The target was a bacterial coiled coil domain-containing protein, or possibly one domain of it, with the sequence: MSDRDVYVEKMKAKLDEWNADIDKLQAQAKAAEADAKANNEKQLAEMRTQRDEAQAKLKEAQNASDAAWDDMRKGMENAWDNISTSFKSAMRRFQ

The starting binder was a nanobody (VHH) of 116 residues: QVQLQESGGGLVQPGGSLRLSCAASGDISMFKTMGWYRQSPGKQRELVATIKRGAFGNHVYSVKGRFTISRENAKNAWYLQMNSLKPEDTGVYYCHARNYLDEESWGQGTQVTVSS

The predicted pose of the binder on its target:
Amino acid sequence: MSDRDVYVEKMKAKLDEWNADIDKLQAQAKAAEADAKANNEKQLAEMRTQRDEAQAKLKEAQNASDAAWDDMRKGMENAWDNISTSFKSAMRRFQ
Amino acid sequence: QVQLQESGGGLVQPGGSLRLSCAASGDISMFKTMGWYRQSPGKQRELVATIKRGAFGNHVYSVKGRFTISRENAKNAWYLQMNSLKPEDTGVYYCHARNYLDEESWGQGTQVTVSS
Repeated sequence: MSDRDVYVEKMKAKLDEWNADIDKLQAQAKAAEADAKANNEKQLAEMRTQRDEAQAKLKEAQNASDAAWDDMRKGMENAWDNISTSFKSAMRRFQ
Repeated sequence: QVQLQESGGGLVQPGGSLRLSCAASGDISMFKTMGWYRQSPGKQRELVATIKRGAFGNHVYSVKGRFTISRENAKNAWYLQMNSLKPEDTGVYYCHARNYLDEESWGQGTQVTVSS
């Protein structure tokens, strides 16, 4: 497996994990009390936004040439770290 | 509120080693960053080492190569291994954590004294 292939598989696994988190919290949001409902919808929207950005980054990694990947790797790692932090922060704000 | 408690400080000769431990009262998976700071007499508190969670692994940083931070999830703890200690390393060492809501937790501090 190339270094890119290893990262792509890690990205797919992380997205599967985040999709499951979204599904779980969406179910919990349906049971939420009225005063938590607006915040919970806001945090779910943010989680979906971050998940969608990660999917776009996965597509970029999948479509890159080997030469382009060498140039992209650090920026890709930084982007995924920021996305992960924002996703987890939104998840922690869930009421 | 998660409570942090340091241990492992003490008096050590120059060139010696110490391992500091930070025990958390809760699950450390909740922390975005975990670290160690120190405060020498007459100086401000300064970062010594930190672990920041990334998407695919942790990012580890230490100000000095002779200091190594590590964590142990099963024990809800992280550590500072300090080797080749020098008198200028004398100070109070604090463990520190920041969660995903940017709330900080600090320990009370443990004294490290490096003296002949």

The site lay on the target's helices and had two parts. At one, binder F56 in CDR2 nestled among target Y7, K10, M11 and W80, while A55 lay against W80, and both H59 and the A55 backbone hydrogen-bonded to target D81. At the other, binder Y100 and L101 in CDR3 covered target T85, K88, S89, R92 and R93. Residues are numbered sequentially along each chain, not by an antibody scheme.

All structures and effects described here come from computational prediction, not measurement. Every mutation was in the binder, and each variant was built on and compared with the best design so far, called the template.

The first variant was A55V/D102S. A55 touched target W80 and D81, whereas D102 in CDR3 had no stable contact. The pair was expected to hurt badly. The variant could not be placed reliably on the target, leaving it unclear whether the added bulk or the lost charge mattered.

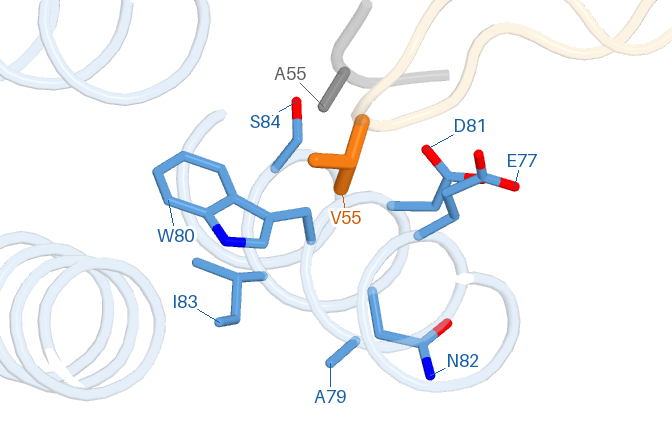
A55V on the template's pose near target W80, D81 and S84, with the old side chain gray, the new one orange and target residues blue. Only one of the repeated predictions is pictured each time, with dashes for its possible hydrogen bonds; the text counts only contacts that most of the models share.

In M30S/R53E, the CDR1 methionine had only grazed target R92, and the CDR2 arginine had no lasting partner. This variant was expected to hurt. S30 still grazed R92, E53 brushed target K88, and F56 gained contact with target E77. These small changes did not explain the decline.

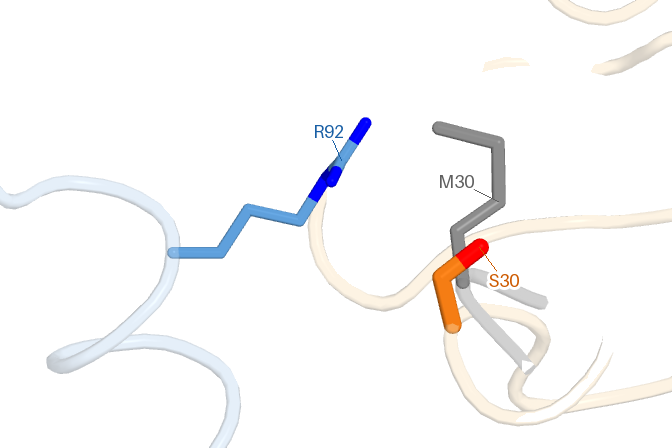
M30S beside target R92.

M30Y/F56M/H59R altered the same peripheral methionine, the ring lodged against target Y7, K10, M11 and W80, and the histidine bonded to D81. A large loss was expected, and no dependable pose emerged. A flexible methionine may fill the hollow less well than a flat ring, although the other mutations could also have been responsible.

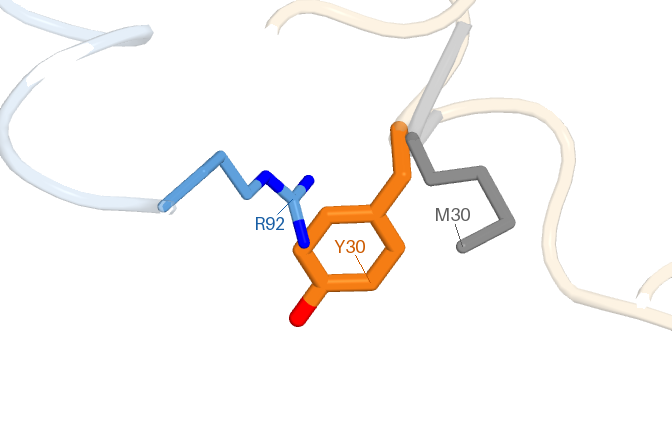
M30Y on the template's pose, beside target R92.

R53E/A55V/R98K combined replacement of the alanine on target W80 with changes to two arginines that had no stable contacts. It was expected to help greatly, and it became the template. V55 kept the W80 contact and the backbone bond to D81 while also reaching target K14. E53 brushed K88, F56 gained E77, and K98 made no steady contact. Valine plausibly filled more space, and an acid should suit the neighborhood of K88. Yet R53E and A55V had each appeared in a poorer variant, so the credit belonged to the combination.

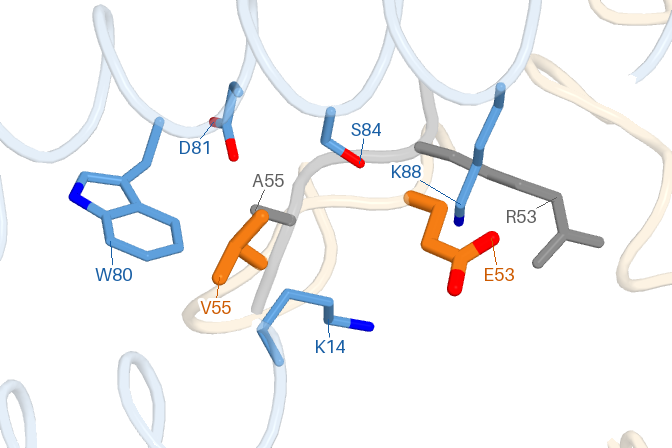
A55V and R53E among target K14, W80, D81, S84 and K88.

M30S/K32R/G54S changed residues that lightly touched target R92, T85 and D81, respectively. The set was expected to hurt severely. S30 left R92 and R32 stayed at the edge of T85, but S54 hydrogen-bonded to D81, Y100 hydrogen-bonded to K88, and binder E103 formed a salt bridge with R92. Meanwhile F56 lost K10. The new polar bonds may have come at the price of a poorer seat for CDR2.

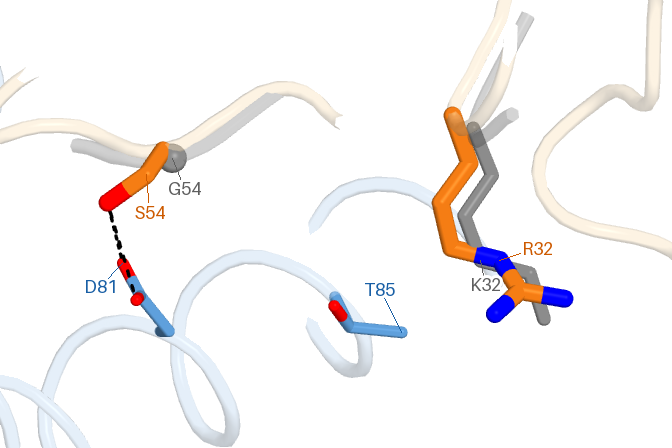
G54S and K32R near target D81 and T85.

K32R/E53D/V55P replaced the lysine skimming target T85, the glutamate near K88 and the valine against K14 and W80. Its expected effect was strongly harmful. The binder shifted: D53 paired with K14, P55 lay against K10, M11 and W80, R32 grazed D81 and T85, and M30 reached target M91. F56 gained target W69 and M76 but lost K10, while the H59–D81 and L101–R93 contacts disappeared. Proline restricts the backbone and has no amide hydrogen to donate, which may explain why position 55 no longer bonded to D81.

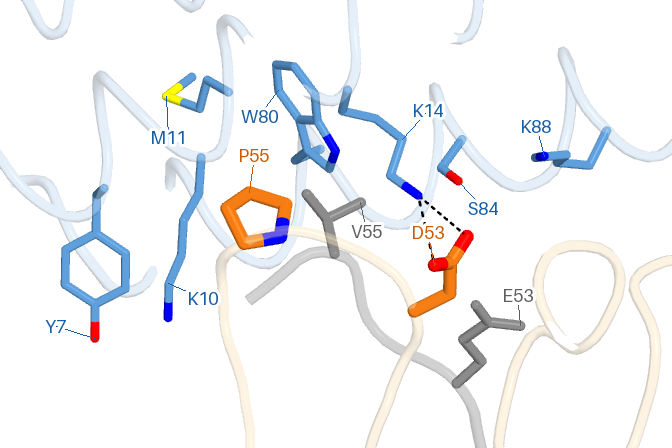
V55P and E53D with target K10, M11, K14, W80 and K88.

M30S/N58D paired the methionine at the fringe of target R92 with a CDR2 asparagine that had no stable contact. This variant was expected to help and was carried forward as the template. Neither new residue held on to the target, so the contacts did not explain the gain. Added negative charge might suit a site rich in lysine and arginine, but N58D was not tested alone.

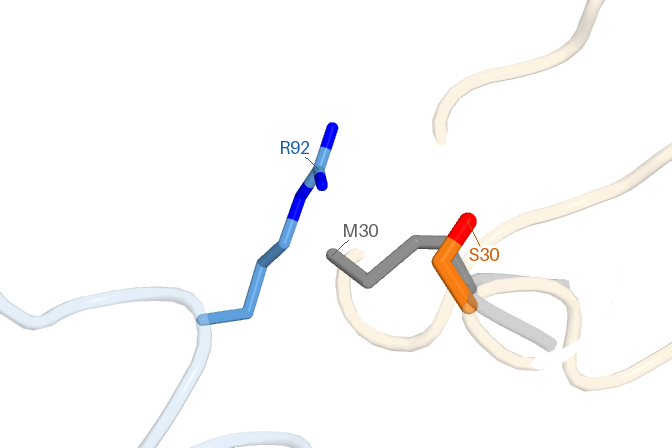
M30S near target R92.

In the updated template, N99 rested against target R92 and E103 just reached it. Changing both, in N99W/E103L, was expected to hurt a great deal. The prediction gave no trustworthy pose. Two hydrophobic side chains, one very bulky, were probably poor company for the charged tip of an arginine.

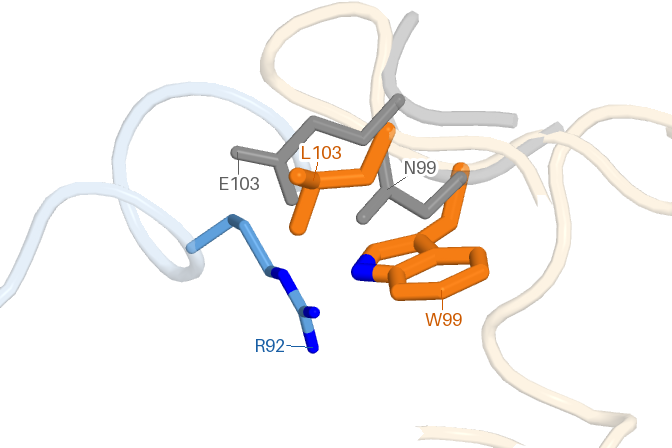
E103L and N99W on the template's pose, around target R92.

Y100F/L101I addressed the center of the CDR3 contact. Y100 lay along target T85 and K88 with its backbone bonded to S89, and L101 lay on R92 and R93. The pair was expected to make little difference, and the template was retained. F100 and I101 reproduced those contacts, suggesting that the tyrosine hydroxyl was dispensable and that either branched side chain could cover the nonpolar stems of the arginines.

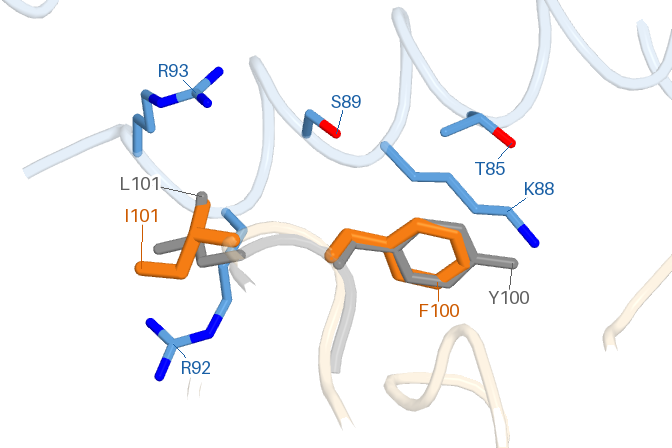
Y100F and L101I against target T85, K88, S89, R92 and R93.

E53Q/Y100L changed the glutamate, which in this template formed a salt bridge with target K88, and the ring lying along that same lysine. It was expected to hurt markedly, and no pose could be assigned with confidence. K88 had lost both a countercharge and a flat packing partner, and either loss might have sufficed.

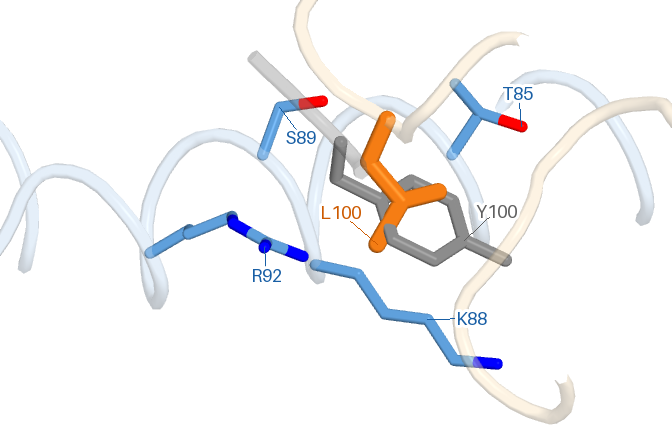
Y100L with target T85, K88, S89 and R92.

V55A/N99R/Y100V altered the valine on target K14 and W80, the asparagine on R92 and the tyrosine on T85 and K88. Here the expected harm was large, with the binder's position left uncertain. Smaller side chains probably covered less of both patches, and R99 would have brought a positive charge toward R92.

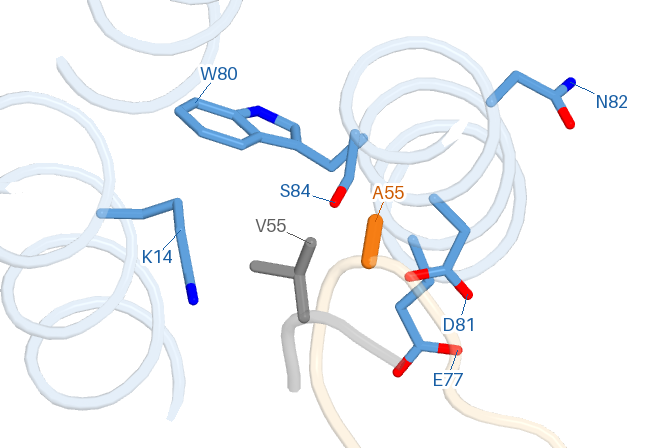
V55A on the template's pose, near target K14, W80 and D81.

E53D/F56Y shortened the acid paired with target K88 and added a hydroxyl to the ring among Y7, K10, M11, E77 and W80. Together they were expected to hurt substantially. D53 kept the salt bridge and Y56 kept the same neighbors, so the contacts offered no explanation. A partly buried hydroxyl or a strained ion pair could have imposed a cost.

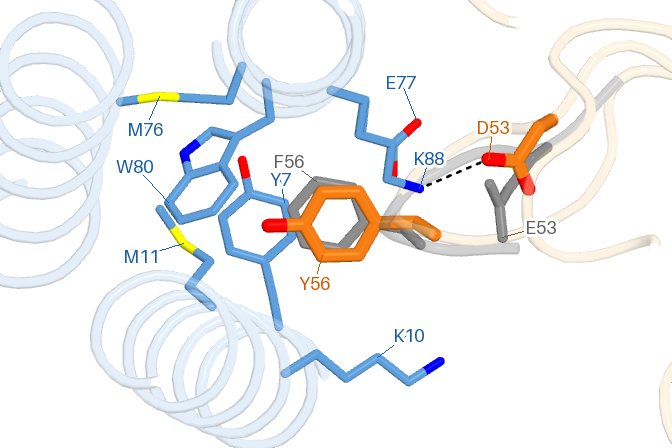
F56Y and E53D with target Y7, K10, M11, E77, W80 and K88.

G54H/F56V/L101Q replaced the glycine beside target D81, the phenylalanine against Y7 and W80, and the leucine over R92 and R93. The combination was expected to hurt heavily, and it yielded no credible pose. It likely weakened nonpolar packing at both ends of the site, while histidine may have crowded the space that glycine had left open.

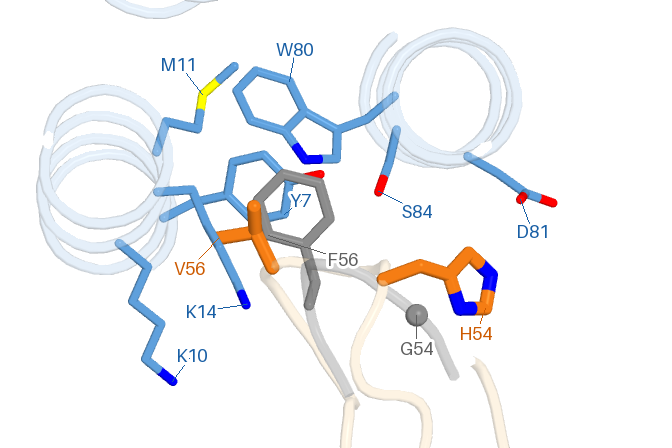
F56V and G54H among target Y7, M11, W80 and D81.

F56W/N99D enlarged the ring in the hollow by target W80 and put an acid in place of the asparagine on R92. A steep decline was expected. D99 formed a salt bridge with R92, but W56 lacked the contact with K10, and V55 lost K14. The larger ring may have pried CDR2 away from the helix carrying those lysines.

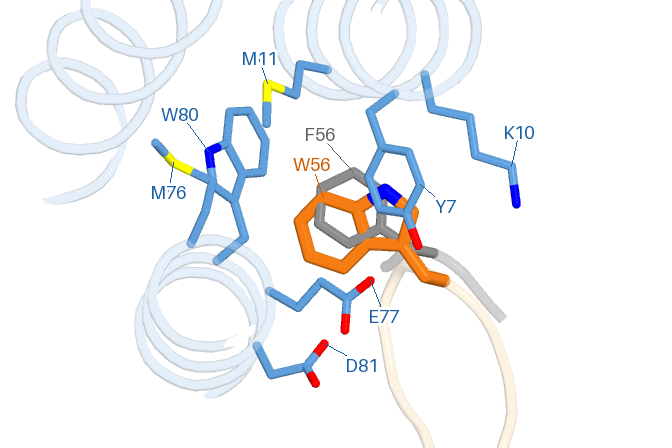
F56W with target Y7, K10, M11, E77 and W80.

N99E/E103D changed the residue resting on target R92 and the one just reaching it. This pair was expected to hurt. E99 made a salt bridge with R92, while D103 fell out of contact. As with D99, the new ion pair brought no overall gain, perhaps because exposed charges are already well satisfied by water.

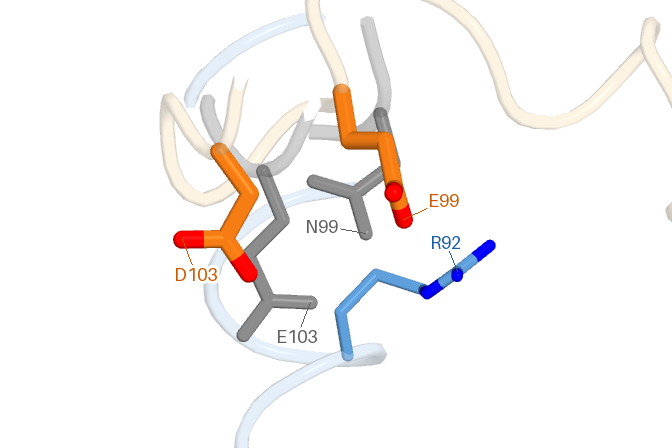
N99E and E103D near target R92.

E53R/G54S restored the original arginine in place of the partner of target K88 and gave a side chain to the glycine by D81. The variant was expected to hurt sharply. R53 found no stable partner, and although S54 bonded to D81, H59 no longer did. Losing the salt bridge probably contributed. Both variants containing S54 also lost an existing CDR2 contact, hinting that the loop fitted best with glycine.

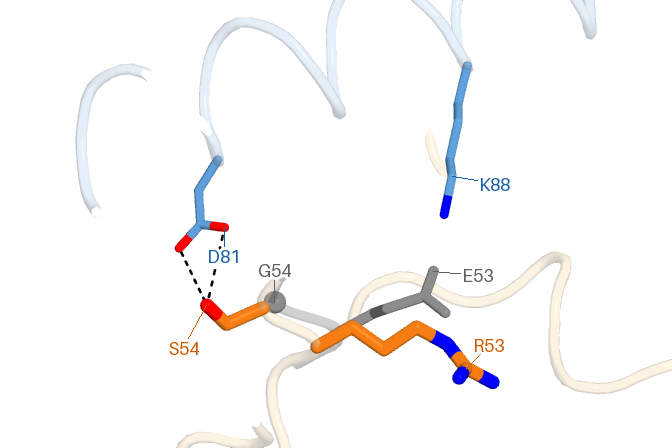
G54S and E53R near target D81 and K88.

K32L/Y100W/L101I changed the lysine at the edge of target T85 and the CDR3 pair spanning T85 to R93. The expected result was a large loss. The binder adopted a different pose, with L32 on D81, I101 against K10, K14 and W80, and W100 in the hollow formerly held by F56. Since I101 had been tolerated alongside F100, W100 or L32 was the likelier cause. The hollow may simply have attracted the new, larger ring.

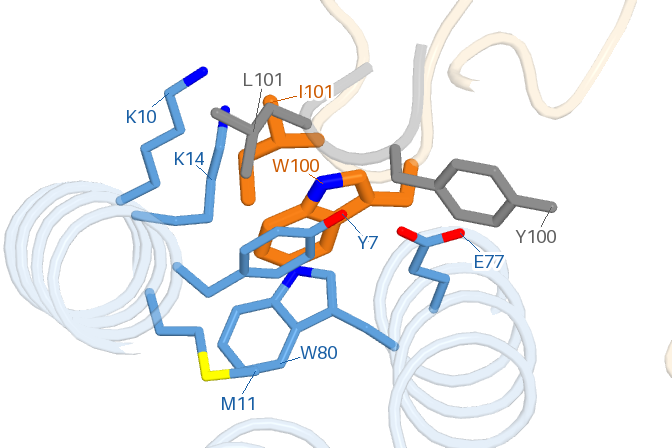
Y100W and L101I with target Y7, K10, M11, K14, E77 and W80, the template laid onto the variant's pose.

K32L/N99T/Y100N replaced the lysine near target T85, the asparagine on R92 and the tyrosine along T85 and K88. It was expected to hurt greatly, and no reliable complex was obtained. A small polar residue at position 100 probably could not supply the broad surface of a ring, though its effect was not isolated.

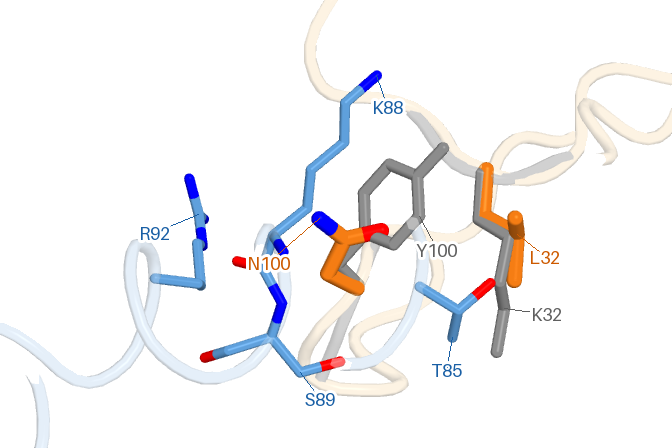
Y100N and K32L on the template's pose, with target T85, K88, S89 and R92.

The best design overall carried M30S/R53E/A55V/N58D/R98K. It had a confidently predicted interface and was expected to be a large improvement over the start. Its sequence was: QVQLQESGGGLVQPGGSLRLSCAASGDISSFKTMGWYRQSPGKQRELVATIKEGVFGDHVYSVKGRFTISRENAKNAWYLQMNSLKPEDTGVYYCHAKNYLDEESWGQGTQVTVSS

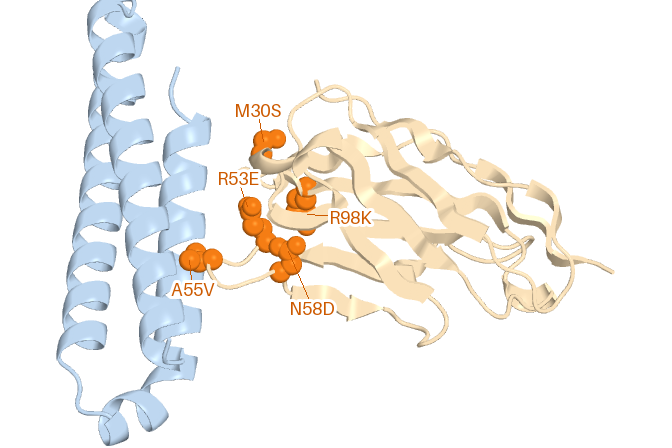
The final complex, with the target pale blue, the binder pale orange and side chains that differ from the start as orange spheres.

For this target, the predictions favored two packed patches supported by a few polar bonds. In CDR2, they favored phenylalanine at binder position 56, in the hollow of target Y7, K10, M11, E77 and W80, and valine at 55, against K14 and W80 with its backbone bonded to D81. Around these, the preferred set was glutamate at 53 for K88, glycine at 54 and histidine at 59 for D81. In CDR3, they favored tyrosine or phenylalanine at 100 along T85 and K88, leucine or isoleucine at 101 over R92 and R93, and asparagine at 99. S30, D58 and K98 accompanied the gains without steady contacts of their own.

The predictions disfavored variants that replaced F56, put proline at 55, added a side chain at 54, or gave position 100 a smaller residue or tryptophan. Because mutations were always combined, these preferences remain inferences. New hydrogen bonds and salt bridges repeatedly appeared in poorer variants, so the predictions favored preserving the fit of both patches over adding polar contacts.